Mutating a nanobody against a bacterial aminopeptidase

Target, an aminopeptidase from Gammaproteobacteria (possibly a single domain): MTLLASLRGWLKAQQLDAVLLSSRQNKQPHLGISTGSGYVVISRESAHILVDSRYYADVEARTQGYQLHLLDATNTLTTIVNQIIADEQLQTLGFEGQQVSWGNRAPLAV

Starting nanobody: QVQLQESGGGLVQAGGSLRLSCAASGSISSDAIMGWYRQAPGKQREFVAISHRALYIYSGSVKGRFTISRDNAKNTVYLQMNSLEPEDTAVYYCNVFQDNESYWGQGTQVTVSA

Predicted structure:
């Protein structure tokens, strides 16, 4: 089962509409390159890549089945994601975050 | 089958912290999606956080305050809840999703007083 199919299975089962990926590790399987910039949005029905002009052509050549969006001064993350939300009527989004917080340092103080 | 046992709930003042634990027994894949959901009185159950491989996904309402972590050797998932607000008051449920099936715990009550 592909990563995209597995994530969409989970989205459907849990009635979550989309997830936004931001880390190098989780973007790389979708982009085909490793970059600290750019984003990936996976919804139940679509997949989106948001990269700036440095990476756009390389990503376009490497990927199939993704809608590519150019990030620039006018086409920001917020602008593009809000358009995706409106176009697909998304309501519940998940956001990639960290595994460990400051609270998990208590065991180390012992 | 998979059995889940939550612990760590309780009463806490606003601004406080709690750590929830969920121990899973049975056959748990390292590829299973493990996570936390919550249900406040009179509301629908809502997504809080999930862990899947190196992927950690949060609802917008808890991102930055809550942190999920997972110990695959113990088949245990944790939810560290910091900067708690009265709106976080709910029953928190552990979930395991694998092989197109969901497994749920019985829930643990978290109450945040003003």
């Amino acid at each position: 089962m592909t990563l995209l199919a597995s994530l969409r299975g989970w989205l459907k089962a849990q009635q979550l509409d989309a997830v936004l990926l931001s880390s190098r590790q989780n973007k790389q399987p979708h982009l085909g390159i490793s970059t600290g910039s750019g984003y990936v949005v996976i919804s139940r029905e679509s997949a989106h890549i948001l990269v700036d002009s440095r990476y756009y052509a390389d990503v376009e050549a490497r990927t199939q089945g993704y809608q590519l969006h150019l990030l620039d001064a006018t086409n920001t993350l917020t602008t593009i994601v809000n358009q995706i939300i409106a176009d697909e009527q998304l309501q519940t989004l998940g956001f990639e975050g960290q595994q460990v917080s400051w609270g998990n340092r208590a065991p180390l103080a012992v | 089958q998979v059995q889940l046992q939550e612990s760590g709930g309780g009463l806490v003042q606003a601004g406080g912290s709690l750590r929830l634990s969920c121990a899973a027994s049975g056959s748990i894949s390292s590829d299973a999606i493990m996570g936390w959901y919550r249900q406040a009185p009179g509301k629908q159950r809502e997504f809080v956080a999930i862990s899947h491989r190196a992927l950690y996904i949060y609802s917008g309402s808890v991102k930055g305050r809550f942190t999920i972590s997972r110990d695959n050797a113990k088949n245990t998932v944790y939810l560290q809840m910091n900067s708690l607000e009265p709106e976080d008051t709910a029953v928190y449920y552990c979930n395991v999703f694998q092989d197109n099936e969901s497994y749920w715990g019985q829930g643990t009550q978290v109450t945040v007083s003003a």

Residues are numbered sequentially along each chain, not by an antibody scheme. The site has two parts. In one, a target helix presents W10 and A13, followed by a loop bearing Q14 and L16. The nanobody meets this surface with I33 of CDR1, I50 of CDR2, F97 and S102 of CDR3, and framework residues Y37 and F47. In the other, CDR2 residues 54 to 58 lie against target N26, V19 and the segment from G94 to Q99, pairing backbone to backbone with F95 and G97.

Every structure and outcome here is computed, with a prediction model's interface score standing in for an assay. Each mutant is compared with the parent, the best design up to that point. Mutations are always in the nanobody.

The first mutant combines Y56H in CDR2 with N95L in CDR3, for a large predicted loss. In the parent, Y56 pairs with the backbone of target G97 and both packs and hydrogen-bonds against target Q99, while N95 only grazes target Q14. The mutant has no reliable pose, and either mutation could be responsible.

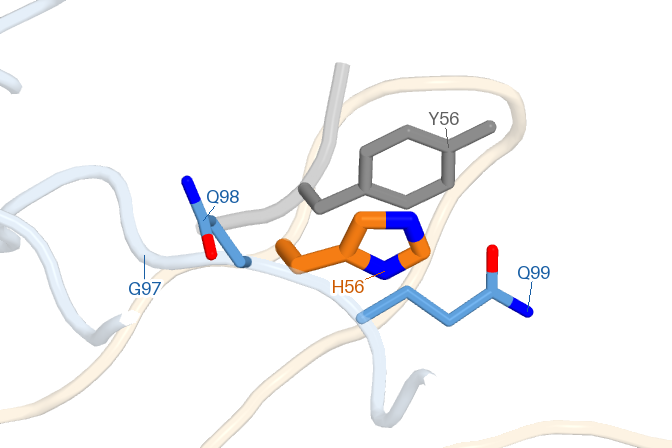
Y56H beside target G97, Q98 and Q99, with the old side chain in gray, the new one in orange and target residues in blue. Only one of the repeated predictions is pictured each time, with dashes for its possible hydrogen bonds; the text counts only contacts that most of the models share.

I33Y, in CDR1, is superior by the score. Both side chains pack on target W10, but an aromatic ring offers the indole a broader surface, which may explain the gain. Elsewhere, nanobody N95 acquires a hydrogen bond to target Q14. This mutant becomes the parent.

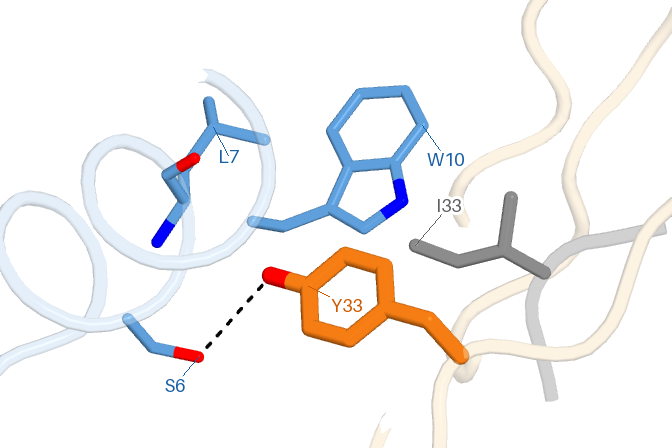
I33Y with target S6, L7 and W10.

Pairing I50V in CDR2 with S102N in CDR3 gives a predicted gain. The smaller valine still packs on target W10. Asparagine keeps serine's hydrogen bond to target Q14 and also reaches the backbone of target A13, although the bond from nanobody N95 disappears. Both mutations are carried forward, and in this new parent Y33 also hydrogen-bonds to target S6.

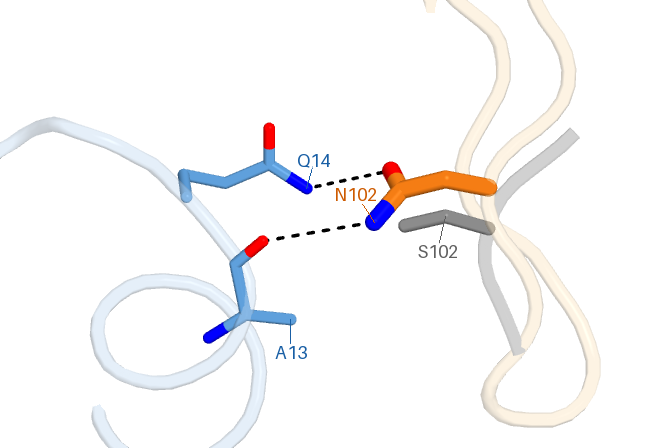
S102N with target A13 and Q14.

Y33E together with F97L is expected to hurt badly. Both original rings pack on target W10, with F97 also covering target A13, and without them no credible pose emerges. Removing aromatic surface and placing a charge beside the indole are both plausible causes.

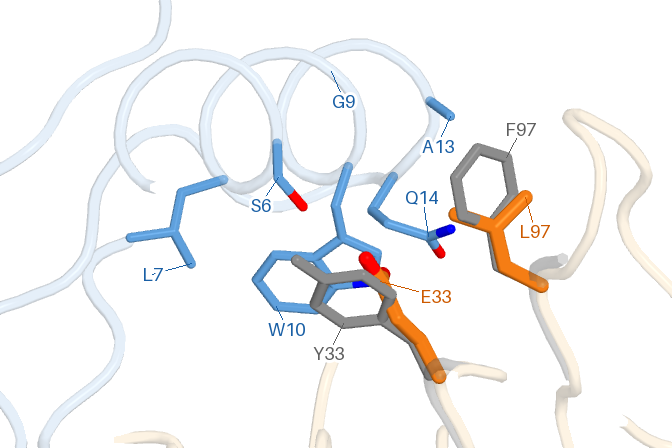
F97L and Y33E laid onto the parent's pose, with target S6, L7, G9, W10, A13 and Q14.

The mutant carrying Y56F and N102Y is inferior by the score. F56 preserves the backbone pairing with target G97 and packs on target Q99. Y102, however, only brushes target A13 and Q14, where asparagine made hydrogen bonds, and framework K63 leaves target W102. The bulky tyrosine may fit poorly, but its effect is not isolated.

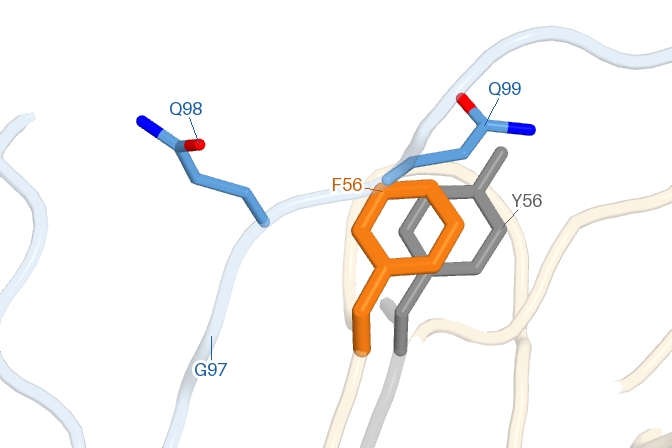
Y56F with target G97, Q98 and Q99.

I57R, in CDR2, brings a large predicted loss. Isoleucine nestles against target V19, G94, F95 and E96, whereas the arginine mutant cannot be placed with confidence. A long, charged side chain probably does not suit this largely nonpolar recess.

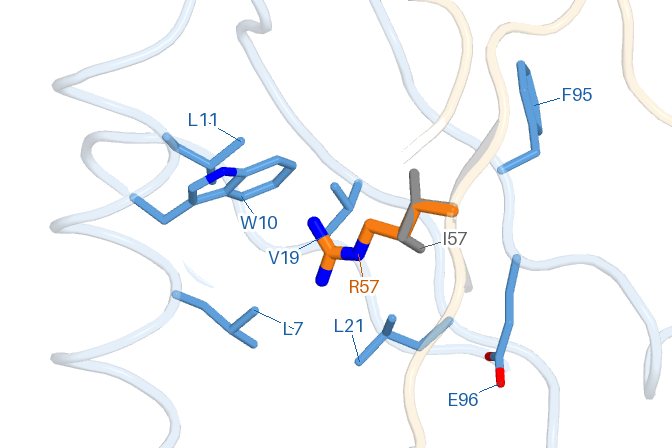
I57R laid onto the parent's pose, with target L7, W10, L11, V19, L21, F95 and E96.

With Y33N and F97Y, the design is far inferior by the score. N33 hydrogen-bonds to target W10 instead of packing on it, and Y97 retains only target A13. The pose shifts: nanobody F47 also leaves W10, and N102 loses its hydrogen bonds. New bonds from Y37 and Y56 do not compensate, suggesting that nonpolar cover of the tryptophan matters more.

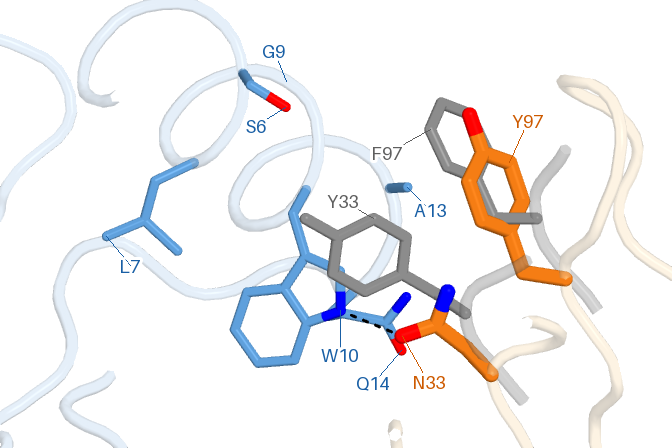
F97Y and Y33N with target S6, L7, G9, W10, A13 and Q14.

Y33V alone is expected to hurt greatly. No dependable pose is found. Valine is nonpolar, but it is probably too short to cover target W10 as tyrosine does, and it has no hydroxyl for target S6.

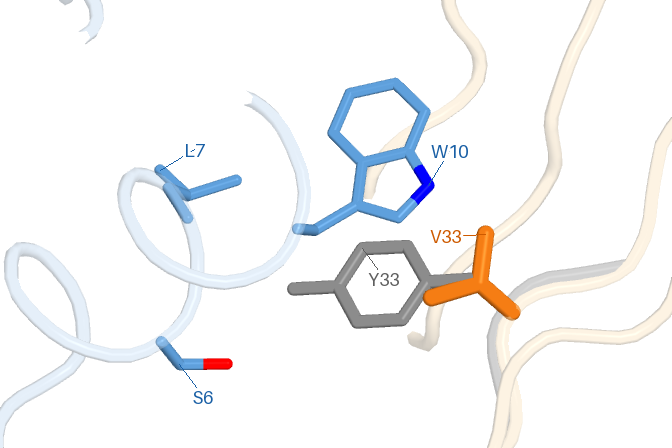
Y33V laid onto the parent's pose, with target S6, L7 and W10.

The adjacent CDR2 mutations L55E and Y56M produce a large predicted loss. Glutamate packs on target N26 as leucine did, but methionine merely skims target F95 to G97. The backbone bonds from position 56 to target G97 and from A54 to target N26 both vanish. Since side chains do not make these bonds, the pair seems to disturb how the loop sits.

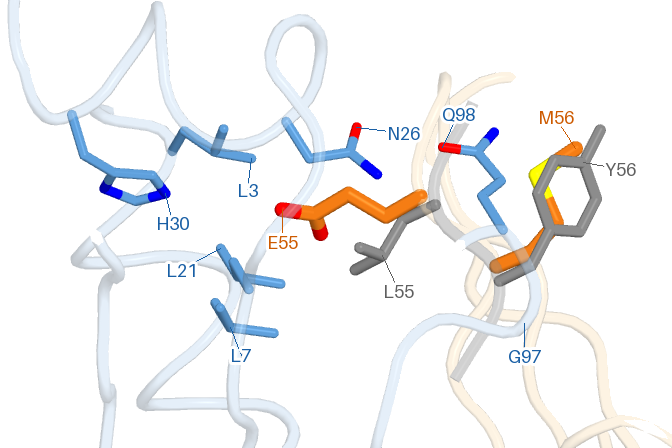
L55E and Y56M with target L3, L7, L21, N26, H30, G97 and Q98.

The reversion N102S leaves the score essentially unchanged, and the parent stays. Serine makes only glancing contact with target Q14, so asparagine's hydrogen bonds appear dispensable. Because this mutant retains V50, it also hints that I50V supplied much of the earlier paired gain, though the contacts do not show why.

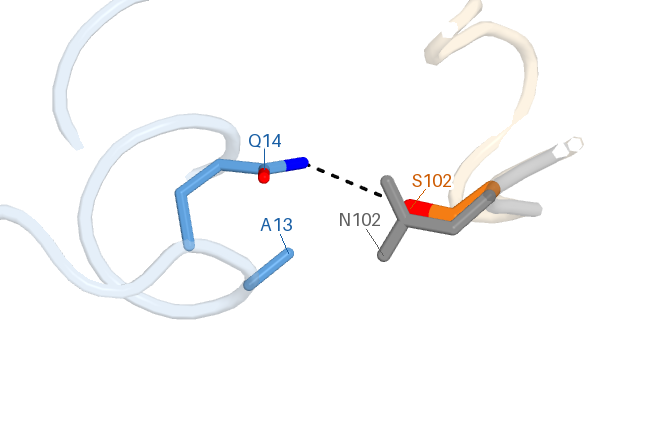
N102S with target A13 and Q14.

I57F is markedly inferior by the score. The ring keeps target V19, F95 and E96, loses G94, and reaches L7 and L21. Meanwhile, nanobody A54 loses its hold on target Q25 and N26, and K63 comes off target W102. Like arginine, phenylalanine may be too large here, filling the recess at the expense of its neighbors.

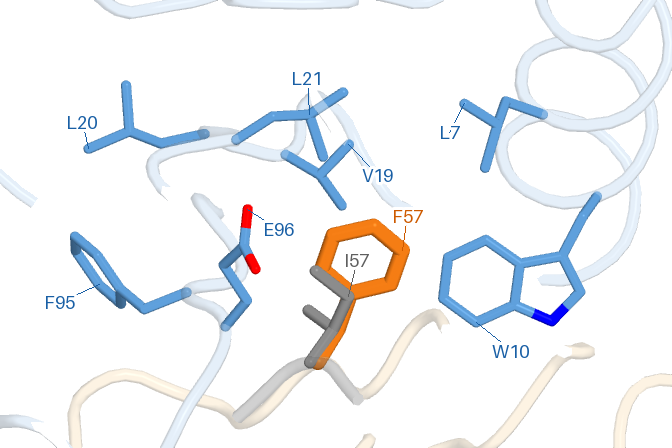
I57F with target L7, W10, V19, L20, L21, F95 and E96.

For Y58R, in CDR2, the result is a predicted loss. Arginine keeps the backbone pairing with target F95 and the packing on target G97, and even adds a hydrogen bond to the G97 backbone. Nanobody K63 loses target W102, but so it did with the neutral N102S. The contacts leave this result unexplained.

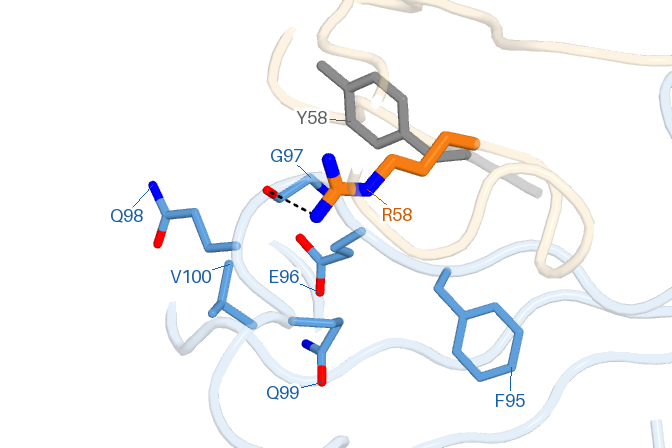
Y58R with target F95, E96, G97, Q98, Q99 and V100.

Restoring the starting residue with Y33I causes a large predicted loss. Isoleucine still packs on target W10, but the hydrogen bond to target S6 goes, as does that from nanobody N102 to target A13. Together with Y33V, this suggests that an aliphatic side chain cannot replace the tyrosine.

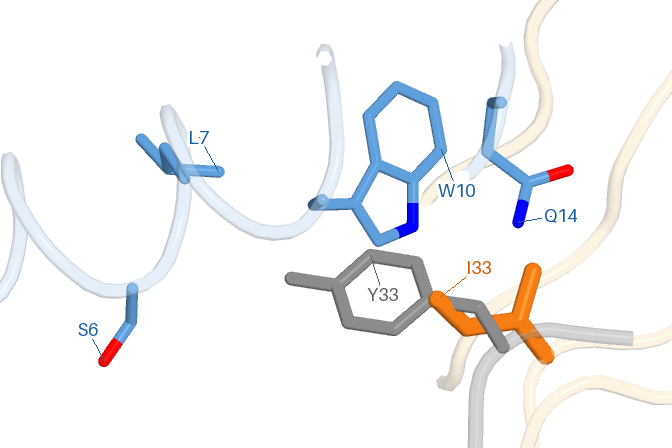
Y33I with target S6, L7, W10 and Q14.

N95D is about level with the parent by the score and is not kept. Amide and carboxylate alike lie at the fringe of target Q14, where there seems to be little for a charge to disturb.

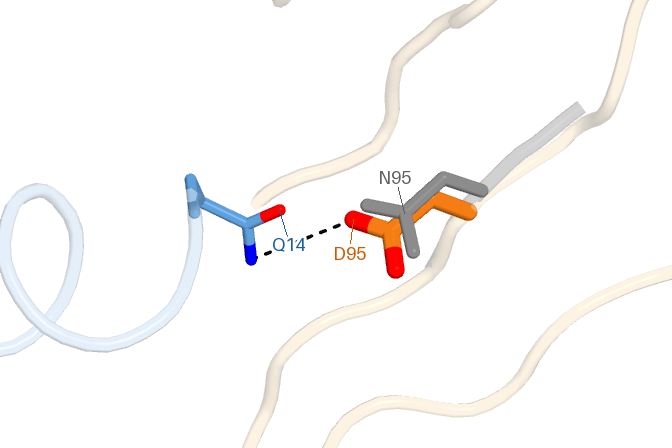
N95D with target Q14.

Combining Y33F with L55S is expected to hurt substantially. F33 packs on target S6, L7 and W10 but cannot hydrogen-bond to S6, although nanobody D31 now does. S55 trades leucine's packing on target N26 for a hydrogen bond. With both changed at once, the loss cannot be assigned to the missing tyrosine hydroxyl.

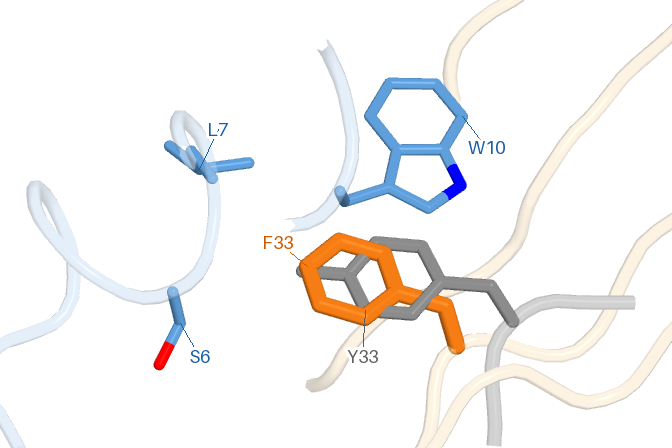
Y33F with target S6, L7 and W10.

L55S with S59I, both in CDR2, also gives a large predicted loss. S55 again hydrogen-bonds to target N26, while I59 packs on target T92 in place of serine's faint contact with target L93 and F95. Both L55S mutants lose the contacts from K63 to target W102 and from N102 to target A13. The shared serine is therefore suspect, though it is never tested alone.

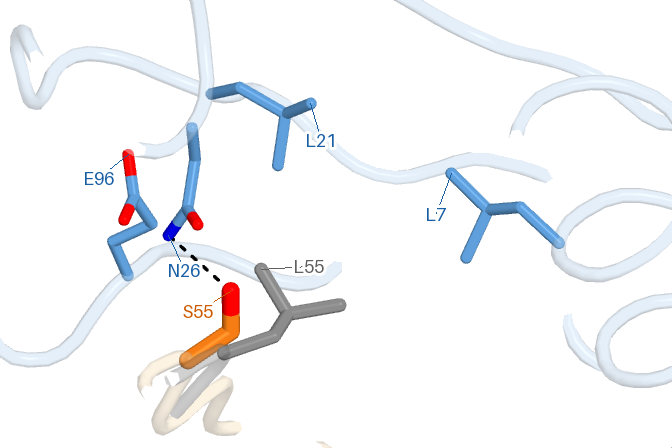
L55S with target L7, L21, N26 and E96.

The pair S59V and N95T is superior by the score. V59 only grazes target L93, T95 has no persistent target contact, and nanobody K63 leaves target F95, so the contacts do not account for the gain. Both new residues are β-branched and might steady the nanobody's own strands, but that is conjecture. This mutant becomes the parent.

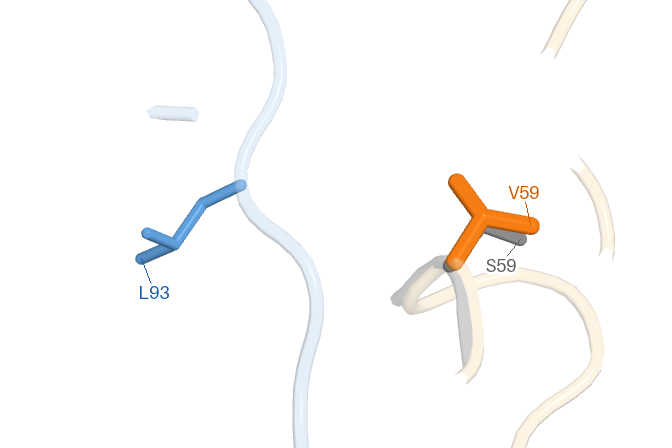
S59V with target L93.

Y33I combined with A54G in CDR2 is far inferior by the score. The parent's A54 packs on target Q25 and bonds through its backbone to target N26, while the mutant has no convincing pose. Glycine may loosen the loop, but Y33I was already very costly by itself.

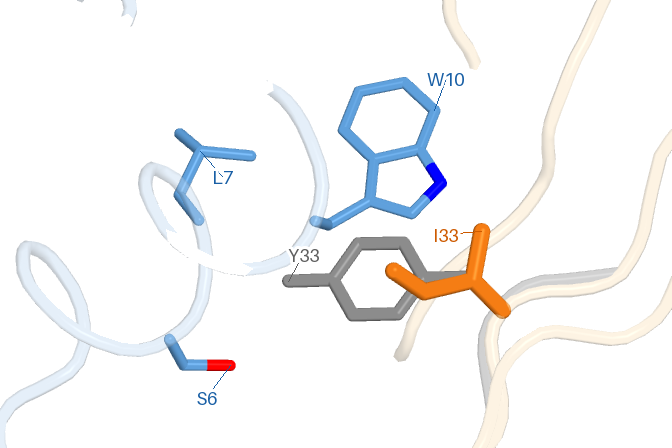
Y33I laid onto the parent's pose, with target S6, L7 and W10.

L55F with F97Q yields a large predicted loss. In the parent, L55 packs on target N26 and E96, and F97 on target G9, W10 and A13. The mutant's placement is uncertain. Added bulk at 55 or a polar amide against the helix could each be to blame.

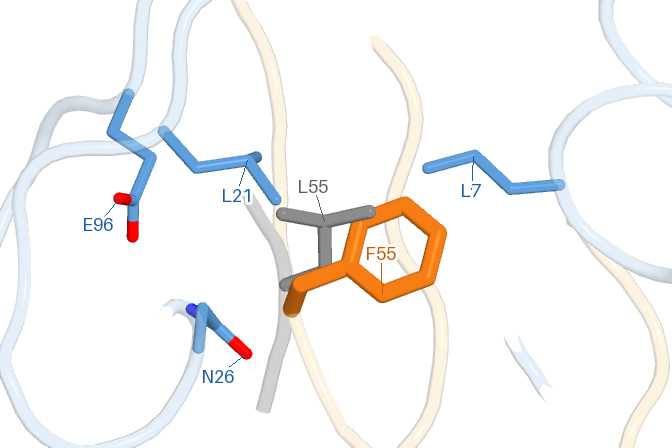
L55F laid onto the parent's pose, with target L7, L21, N26 and E96.

The best design carries I33Y, I50V, S59V, N95T and S102N. It is far superior to the start by the score, and its interface is predicted with confidence.

Final nanobody: QVQLQESGGGLVQAGGSLRLSCAASGSISSDAYMGWYRQAPGKQREFVAVSHRALYIYVGSVKGRFTISRDNAKNTVYLQMNSLEPEDTAVYYCTVFQDNENYWGQGTQVTVSA

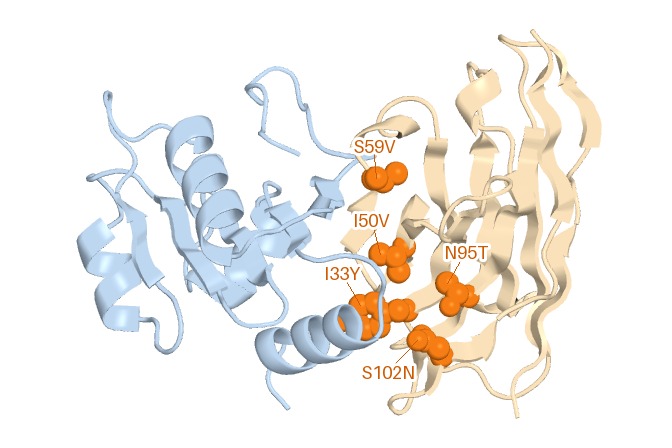
The final complex, with the target in pale blue, the nanobody in pale orange and side chains that differ from the start as orange spheres.

The predictions favor a binder that surrounds target W10 with aromatic and nonpolar side chains, here Y33, F47, V50 and F97. Tyrosine is clearly preferred to isoleucine or valine at 33, where it can also hydrogen-bond to target S6. Every mutant replacing F97 fares much worse, though each carries a second mutation.

They also favor an undisturbed CDR2, with A54 and L55 against target N26, and Y56 and Y58 pairing with the backbone of target G97 and F95. Position 57 appears to need a compact hydrophobic residue such as isoleucine against target V19. Near target Q14, which nanobody Y37 hydrogen-bonds, there is more latitude, and small polar residues serve at 95 and 102. The changes to avoid are bulk or charge at 57, arginine at 58, and probably any exchange of packing on target W10 or N26 for a hydrogen bond.